Mutating a minibinder against a Deinococcus immunity protein

The target is a contact-dependent growth inhibition system immunity protein from Deinococcus.

Target sequence: MRKPKASGQKKRKPIDTASSLAQLYQLRQPFSVGPDGQPSTFGSGLIDRCERLLVKPLRQFEPGDLRVMLYQQFYPETLVPLALPLLEQEPLLDGDGYPGDLLSSVLHQNASFWRNSPDLLSRIKTVVDQALSENGLSESERVSIEAFKAKMERPFADVLK

Starting binder: MSEAARRAQDALEWFEKRSGDWDEQVRKSFARLFLKHFKKLRESGDPRVDEIIREFIEFARSLGVELSEE

Co-folded model of the target and the binder:
């Protein structure tokens, strides 16, 4: 007798962190590389970094790698699950920019991502409540967290006619 | 041509050459990233960068990616 369905419906498949995003999503290459094997640049270190991170094994991602890719909204379905255990342990974890920058990047995802990921939304709500109690939370980070919470309430209010 | 306009033109040409090979999500994420980069280059004041931004948005739209200058 199987069933009952749990809240959250489908279990998340484990992420193969030996793979890169390019391997997991079968992305075609090449990404930017100059003729001498050095990275091409357009005057944007950020573009170059994101290209390199697409081919970096996920198990080698540092918190700053998650911060950068999530702020640019690359593959949140894969990267938010990787960031959440870090943030559950340390909500204001410094991802090589400033305390709370990783959390800020995770919250930067579109409302549709959160709506389609209720299990992740439940977990991040706990993290943001913990972050709001932290002494190191800056005013700008508090404003960002409050905007996130308001954004998540808005679609419910908009459907009331 | 200003350095900002040259960098914008190089980036546009690179995106045009590569973006057809990407899946939709990578194309969308890079398109937003490149638009942000072009907007930084627009701070130079060179009107060629504004032209490149419009051309980029049109090209991204032809690939199914909706962008806005705002």
């Amino acid at each position: 007798m199987r069933k009952p369905k749990a809240s959250g419906q489908k279990k998340r498949k484990p992420i193969d962190t030996a793979s890169s995003l390019a391997q997991l999503y079968q992305l075609r290459q090449p990404f930017s590389v100059g003729p001498d094997g050095q990275p091409s640049t357009f005057g944007s270190g950020l573009i170059d970094r994101c290209e390199r991170l697409l081919v970096k094994p996920l198990r080698q991602f540092e918190p700053g790698d998650l911060r950068v890719m999530l702020y640019q909204q690359f593959y949140p379905e894969t990267l938010v699950p990787l960031a959440l255990p870090l943030l559950e342990q340390e909500p204001l974890l410094d991802g090589d920019g400033y305390p709370g920058d990783l959390l800020s990047s995770v919250l930067h995802q579109n409302a549709s991502f959160w709506r389609n990921s209720p299990d992740l939304l439940s977990r991040i709500k706990t993290v943001v409540d913990q972050a709001l109690s932290e002494n190191g939370l800056s005013e700008s980070e508090r404003v960002s967290i409050e905007a996130f919470k308001a954004k998540m309430e808005r679609p419910f209010a908009d459907v009331l006619k | 041509m200003s350095e900002a306009a040259r960098r914008a033109q190089d980036a546009l040409e690179w995106f045009e050459k590569r973006s057809g090979d990407w899946d939709e999500q990578v194309r969308k994420s890079f398109a937003r990233l490149f638009l942000k980069h072009f907007k930084k280059l627009r701070e130079s004041g060179d009107p060629r960068v504004d032209e490149i931004i419009r051309e980029f948005i049109e090209f991204a739209r032809s690939l199914g990616v909706e962008l806005s200058e705002e």

Every structure and every effect on binding described here comes from computation, not from measurement.

Step 1. His37→Thr alters a residue in the binder's second helix that hydrogen-bonds to the backbone of target Phe42 and lies against Phe42, Gly43, Ser44 and Ile47. What the mutation does is reduce predicted binding, so the starting design remains the current lead. The variant cannot be placed reliably on the target, but a short, branched threonine probably covers less of this patch than a ring does.

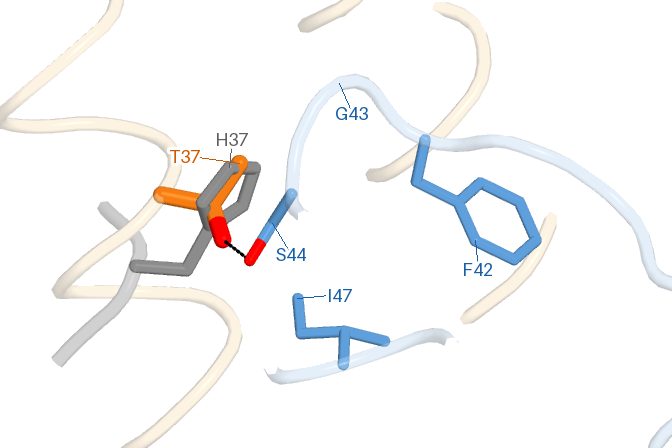
His37→Thr near target Phe42, Gly43, Ser44 and Ile47, with the old side chain in gray, the new one in orange and target residues in blue. The close-ups each come from a single predicted structure, whose polar contacts are dashed; the text follows the consensus of the predictions, so the two can differ.

Step 2. Leu33→Phe replaces a second-helix leucine that nestles among target Leu46, Cys50, Gln72 and Phe74. It yields a binder predicted to grip the target far less firmly than the current lead, and leucine stays. No dependable binding geometry emerges. The likely difficulty is fitting a broad, rigid ring into a space that suits an aliphatic chain.

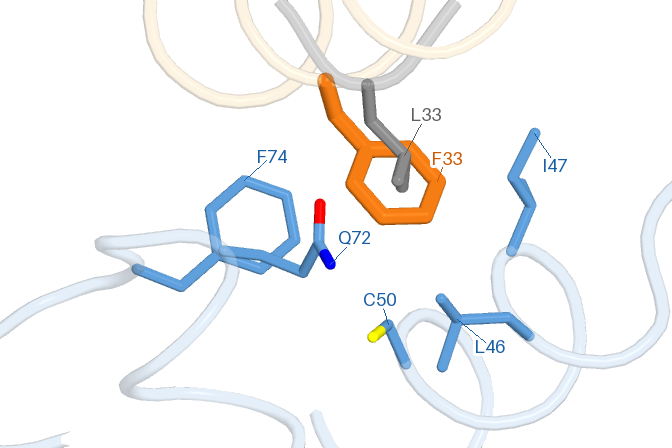
Leu33→Phe among target Leu46, Ile47, Cys50, Gln72 and Phe74.

Step 3. Ala11→Arg changes a first-helix residue whose methyl group rests on target Phe42. If we introduce it, we see looser binding in the model, so it is dropped. The arrangement of the complex becomes uncertain, though a long, charged side chain may simply lack room so close to the target's ring.

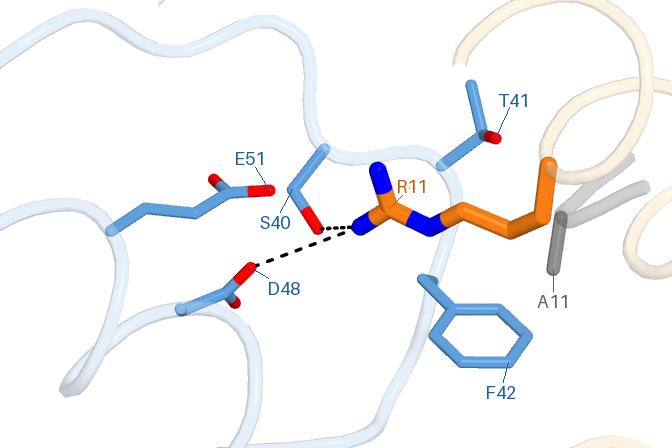
Ala11→Arg near target Thr41, Phe42, Asp48 and Glu51.

Step 4. His37→Phe returns to the binder histidine that hydrogen-bonds to the target's Phe42 backbone and touches Gly43, Ser44 and Ile47. The mutation boosts predicted affinity, and this variant becomes the current lead. Phe37 gives up the hydrogen bond but lies against target Phe42, Ser44 and Ile47, while binder Arg7 gains hydrogen bonds to the Phe42 and Gly43 backbone. A nonpolar ring plausibly suits the hydrophobic neighbors, although the gain may owe something to Arg7.

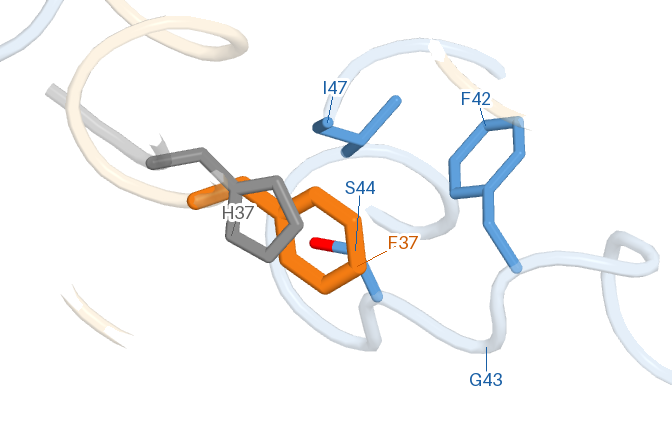
His37→Phe beside target Phe42, Gly43, Ser44 and Ile47.

Step 5. Ser29→Pro replaces a second-helix serine that, in the current lead, hydrogen-bonds to the backbone of target Gln72 and touches Phe74. Its effect is to strengthen modelled binding, and it is carried forward. Pro29 sits against target Gln73 and Phe74 with no hydrogen bond. Proline often disturbs a helix, but here its compact, nonpolar ring seems to complement the aromatic surface.

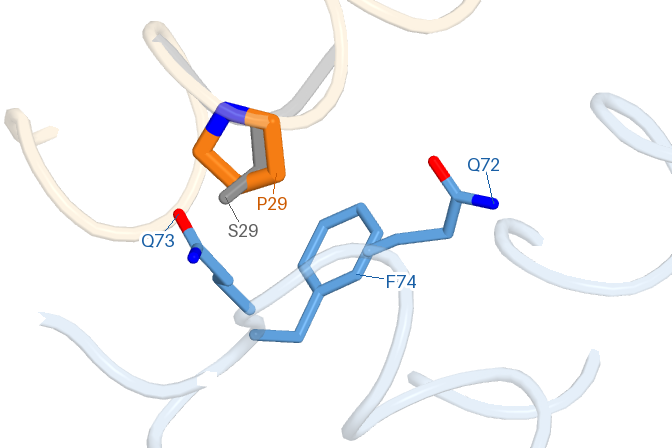
Ser29→Pro beside target Gln72, Gln73 and Phe74.

Step 6. Ala11→His puts a ring in place of the binder methyl group that touches target Phe42. The resulting binder is expected to hold the target much less firmly than the current lead, and it is set aside. His11 touches Phe42 and hydrogen-bonds to its backbone, but binder Arg7, Phe34 and Phe37 all lose their packing against that residue. As with arginine, added bulk appears to crowd a target side chain on which several neighbors depend.

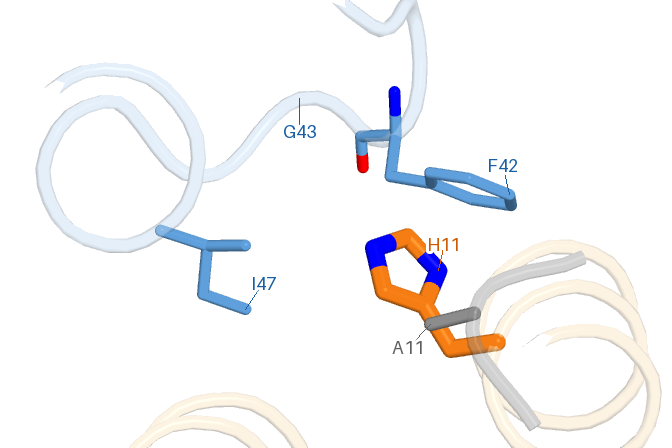
Ala11→His near target Phe42, Gly43 and Ile47.

Step 7. Phe34→Lys exchanges a second-helix ring that presses against target Phe42 and Ile47. With it in place, we see far looser predicted binding, and phenylalanine is retained. Lys34 only grazes those residues. Binder Arg7 loses contacts with target Phe42 and Gly43, and binder Trp14 leaves Glu51, while new contacts elsewhere fail to compensate. A flexible, charged chain is probably a poor cover for this hydrophobic patch.

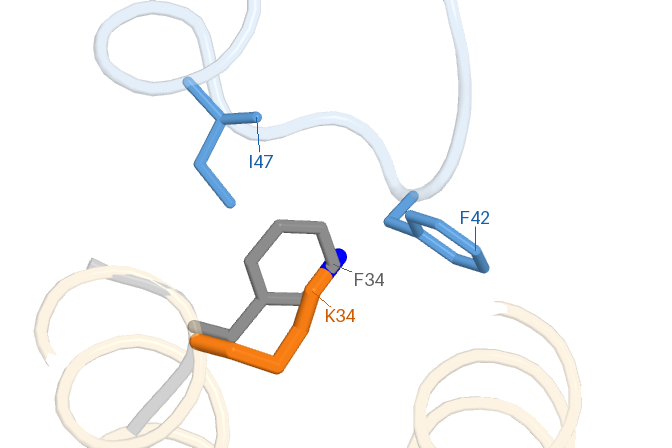
Phe34→Lys facing target Phe42 and Ile47.

Step 8. Asp23→Phe falls in the loop between the binder's helices, where the aspartate hydrogen-bonds to target Tyr75. The mutation severely compromises computed affinity and is not kept. Phe23 reaches target Leu27, but the bond to Tyr75 is gone. The new hydrophobic contact apparently cannot replace it, and the loop may also lose the support that aspartate often gives just ahead of a helix.

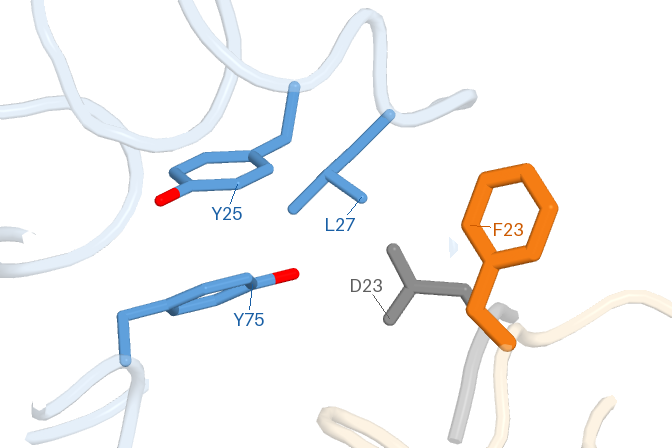
Asp23→Phe near target Tyr25, Leu27 and Tyr75.

Step 9. Val26→Ala trims a residue early in the second helix that touches target Leu27 and Tyr75. What this does is boost predicted binding, making the variant the current lead. Ala26 touches only Tyr75, but binder Arg18 gains a salt bridge to target Glu51, binder Asp21 forms a backbone-to-backbone hydrogen bond with Arg28, and binder Asp23 meets Leu27. At the other end, binder Arg7 and Phe37 lose their links to target Gly43 and Ile47, respectively. The smaller side chain may let the region around the binder's loop settle closer.

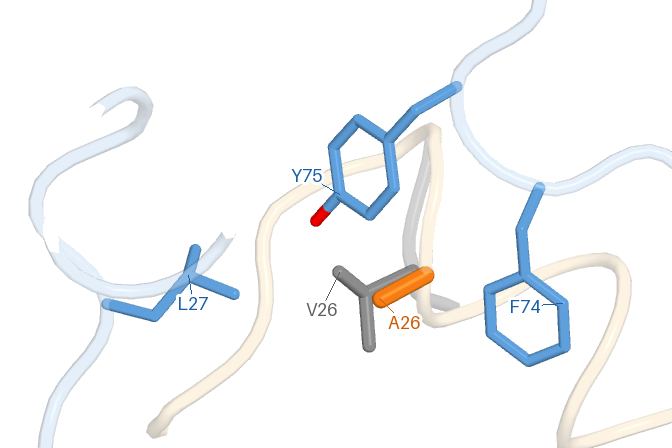
Val26→Ala near target Leu27, Phe74 and Tyr75.

Step 10. Leu33→Val shortens the binder leucine now surrounded by target Leu46, Ile47, Cys50, Gln72 and Phe74. It yields a binder predicted to grip about as firmly as the current lead, which stays unchanged. Val33 keeps Leu46, Ile47 and Gln72 but no longer reaches Cys50 or Phe74. New contacts, including a hydrogen bond from binder Lys36 to target Gln72, may offset this. The site seems to accept a smaller aliphatic group much more readily than an aromatic one.

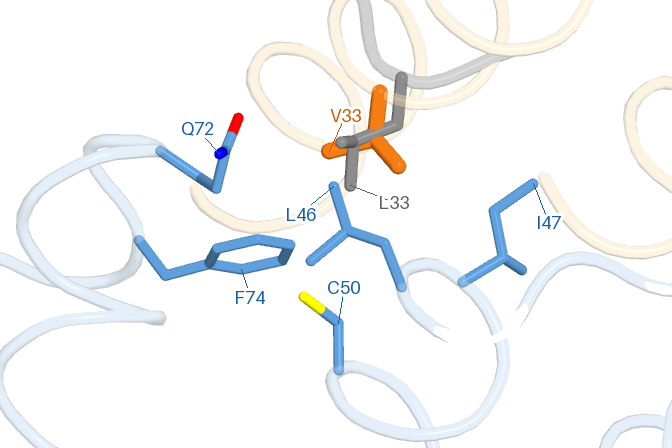
Leu33→Val among target Leu46, Ile47, Cys50, Gln72 and Phe74.

Step 11. Arg18→Lys changes a first-helix residue that touches target Pro30 and forms a salt bridge with Glu51. If we make this exchange, modelled binding holds roughly steady, and the current lead keeps arginine. Lys18 preserves the salt bridge and touches target Ser32 instead of Pro30. Either positive group appears able to partner the glutamate.

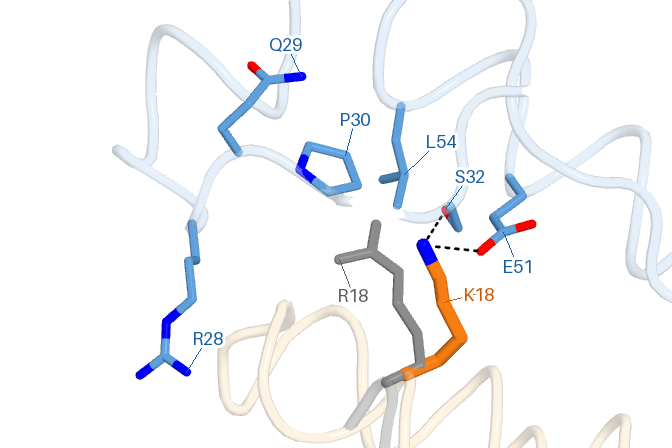
Arg18→Lys near target Pro30, Ser32 and Glu51.

Step 12. Ala26→Leu enlarges the binder alanine that rests against target Tyr75. The mutation compromises predicted affinity, so alanine remains. Leu26 reaches target Leu27, Leu54, Phe74 and Tyr75, yet binder Arg18 loses its salt bridge to Glu51 and binder Asp21 parts from Arg28. The salt bridge and the backbone bond to Arg28 are also absent with valine, which suggests that bulk here props the surfaces apart. A side chain can gain contacts at its neighbors' expense.

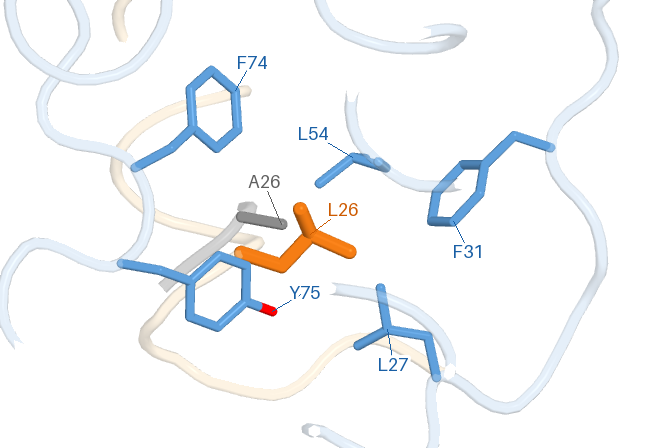
Ala26→Leu among target Leu27, Phe31, Leu54, Phe74 and Tyr75.

Step 13. Pro29→His replaces the binder proline, which now lies against target Gln72 and Phe74. Its effect is a sharp fall in computed binding, and it is discarded. His29 shifts its contacts to target Phe74 and Tyr75, while binder Asp23 and Ala26 lose Tyr75, including the aspartate's hydrogen bond. The larger ring probably intrudes on that arrangement, and hydrogen bonds gained elsewhere do not make up for it.

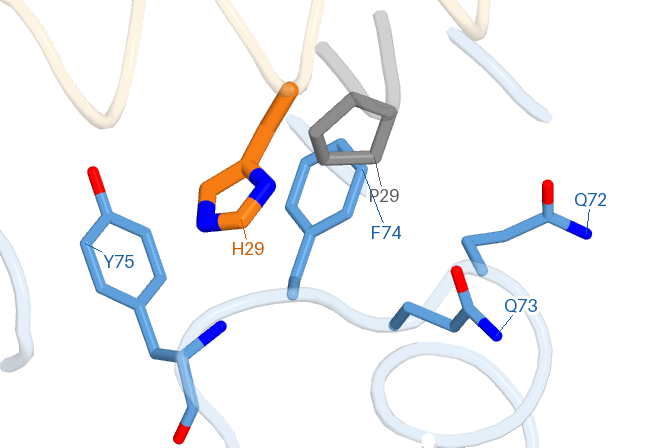
Pro29→His beside target Gln72, Gln73, Phe74 and Tyr75.

Step 14. Arg7→His alters a first-helix arginine that hydrogen-bonds to the backbone of target Phe42. The variant is expected to hold the target about as firmly as the current lead and is not adopted. His7 makes no lasting contact with the target, so the arginine's bond seems to contribute little at this stage.

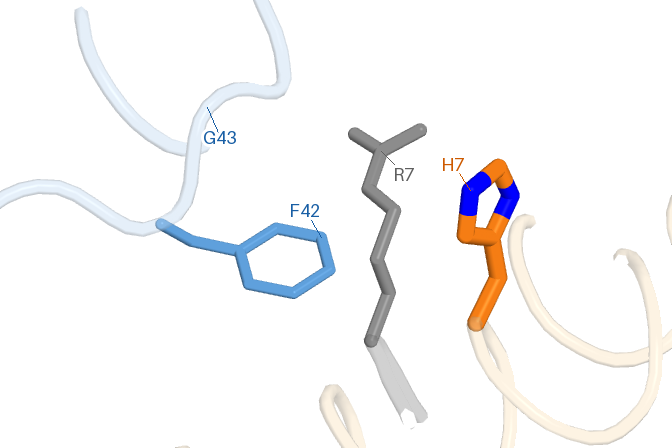
Arg7→His near target Phe42 and Gly43.

Step 15. Lys17→Arg swaps one positive residue for another where the first helix touches target Phe31. With this change we see essentially steady predicted binding, and lysine stays. Arg17 has no persistent target partner. Binder Arg18 gains hydrogen bonds to the backbone of target Gln29 and Pro30 while binder Asp21 loses Arg28, changes that may roughly cancel.

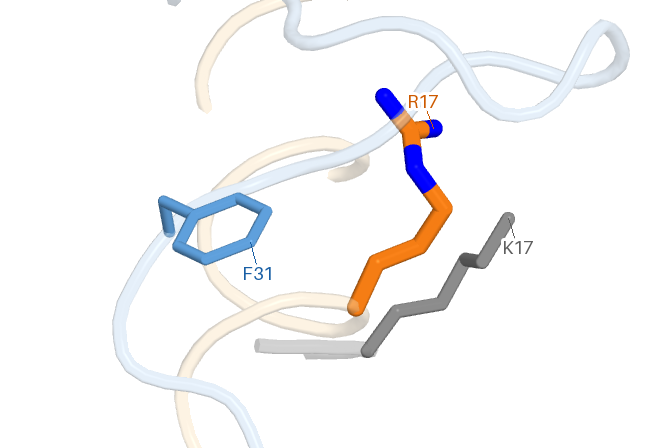
Lys17→Arg near target Phe31.

Step 16. Phe30→Ala removes a second-helix ring that spans target Ile47, Cys50, Glu51, Leu54 and Phe74. The mutation lowers modelled affinity and is left behind. Ala30 retains only Phe74, and the binder's Arg18 salt bridge and Asp21 backbone bond also disappear. The ring probably fills a central space that a methyl group leaves open.

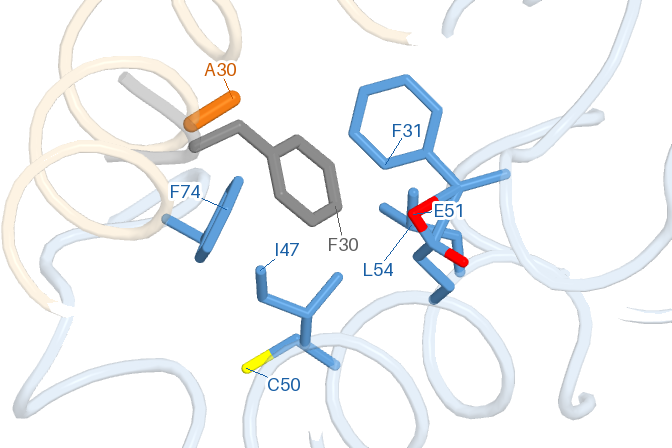
Phe30→Ala among target Ile47, Cys50, Glu51, Leu54 and Phe74.

Step 17. Phe37→His restores the binder's original residue where phenylalanine now touches target Phe42 and Ser44. What this does is leave predicted binding much as it was, and the current lead keeps phenylalanine. His37 touches only Phe42, and binder Trp22 gains contact with target Glu51. The advantage seen in step 4 therefore appears to depend on context, perhaps because Phe37 no longer reaches Ile47 after Val26→Ala.

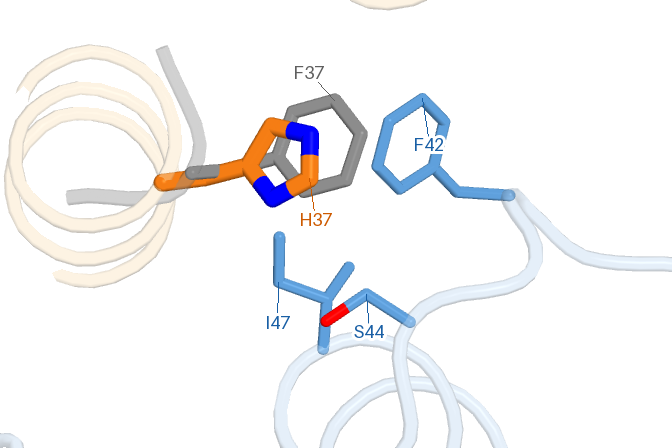
Phe37→His beside target Phe42, Ser44 and Ile47.

Step 18. Lys17→Leu puts an uncharged side chain in place of the binder lysine that touches target Phe31. It yields a binder predicted to grip about as firmly as the current lead, and it is not carried forward. Leu17 finds no stable contact with the target. Together with the arginine result, this suggests that neither the charge nor the contact with Phe31 matters much.

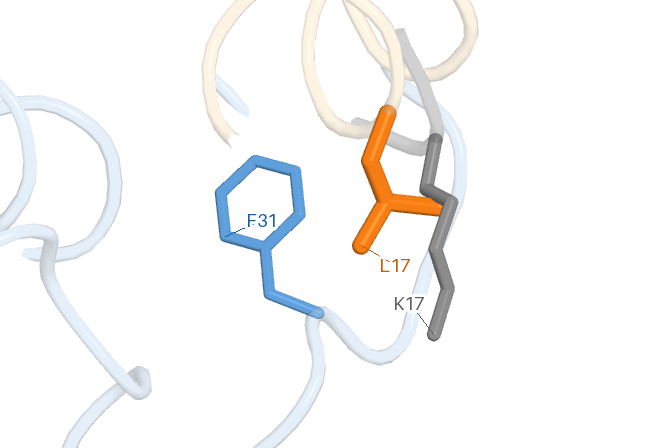
Lys17→Leu near target Phe31.

The best design overall is the lead from step 9, carrying Val26→Ala/Ser29→Pro/His37→Phe. It is predicted to bind far better than the starting design, and its interface is modelled with confidence.

Final binder: MSEAARRAQDALEWFEKRSGDWDEQARKPFARLFLKFFKKLRESGDPRVDEIIREFIEFARSLGVELSEE

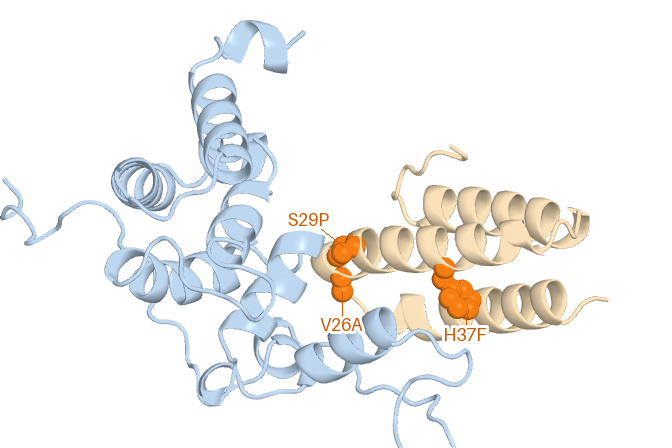
The whole final complex, with the target in pale blue, the binder in pale orange and the side chains that differ from the start as orange spheres.

Against this target, the predictions favor a hydrophobic face on the binder's second helix. Phe30 covers the surface around target Leu54 and Phe74, and Phe34 covers target Phe42 and Ile47. Binder position 33 calls for an aliphatic residue, leucine or valine. Position 37 favors a ring beside target Phe42, with phenylalanine and histidine comparable in the final setting.

Between these larger residues and around them, the predictions favor compact side chains: binder Ala11 against target Phe42, Ala26 against Tyr75 and Pro29 against Phe74. The polar contacts worth preserving appear to be binder Asp23 with target Tyr75 and, less certainly, a positive residue at binder position 18 with target Glu51 and the backbone bond from binder Asp21 to target Arg28. Binder positions 7 and 17 tolerate the substitutions tried.

The changes to avoid in the binder, by these predictions, are added bulk at positions 11, 26 and 29, phenylalanine at 23 or 33, lysine at 34, and shrinking the rings at 30 or 37 to short side chains.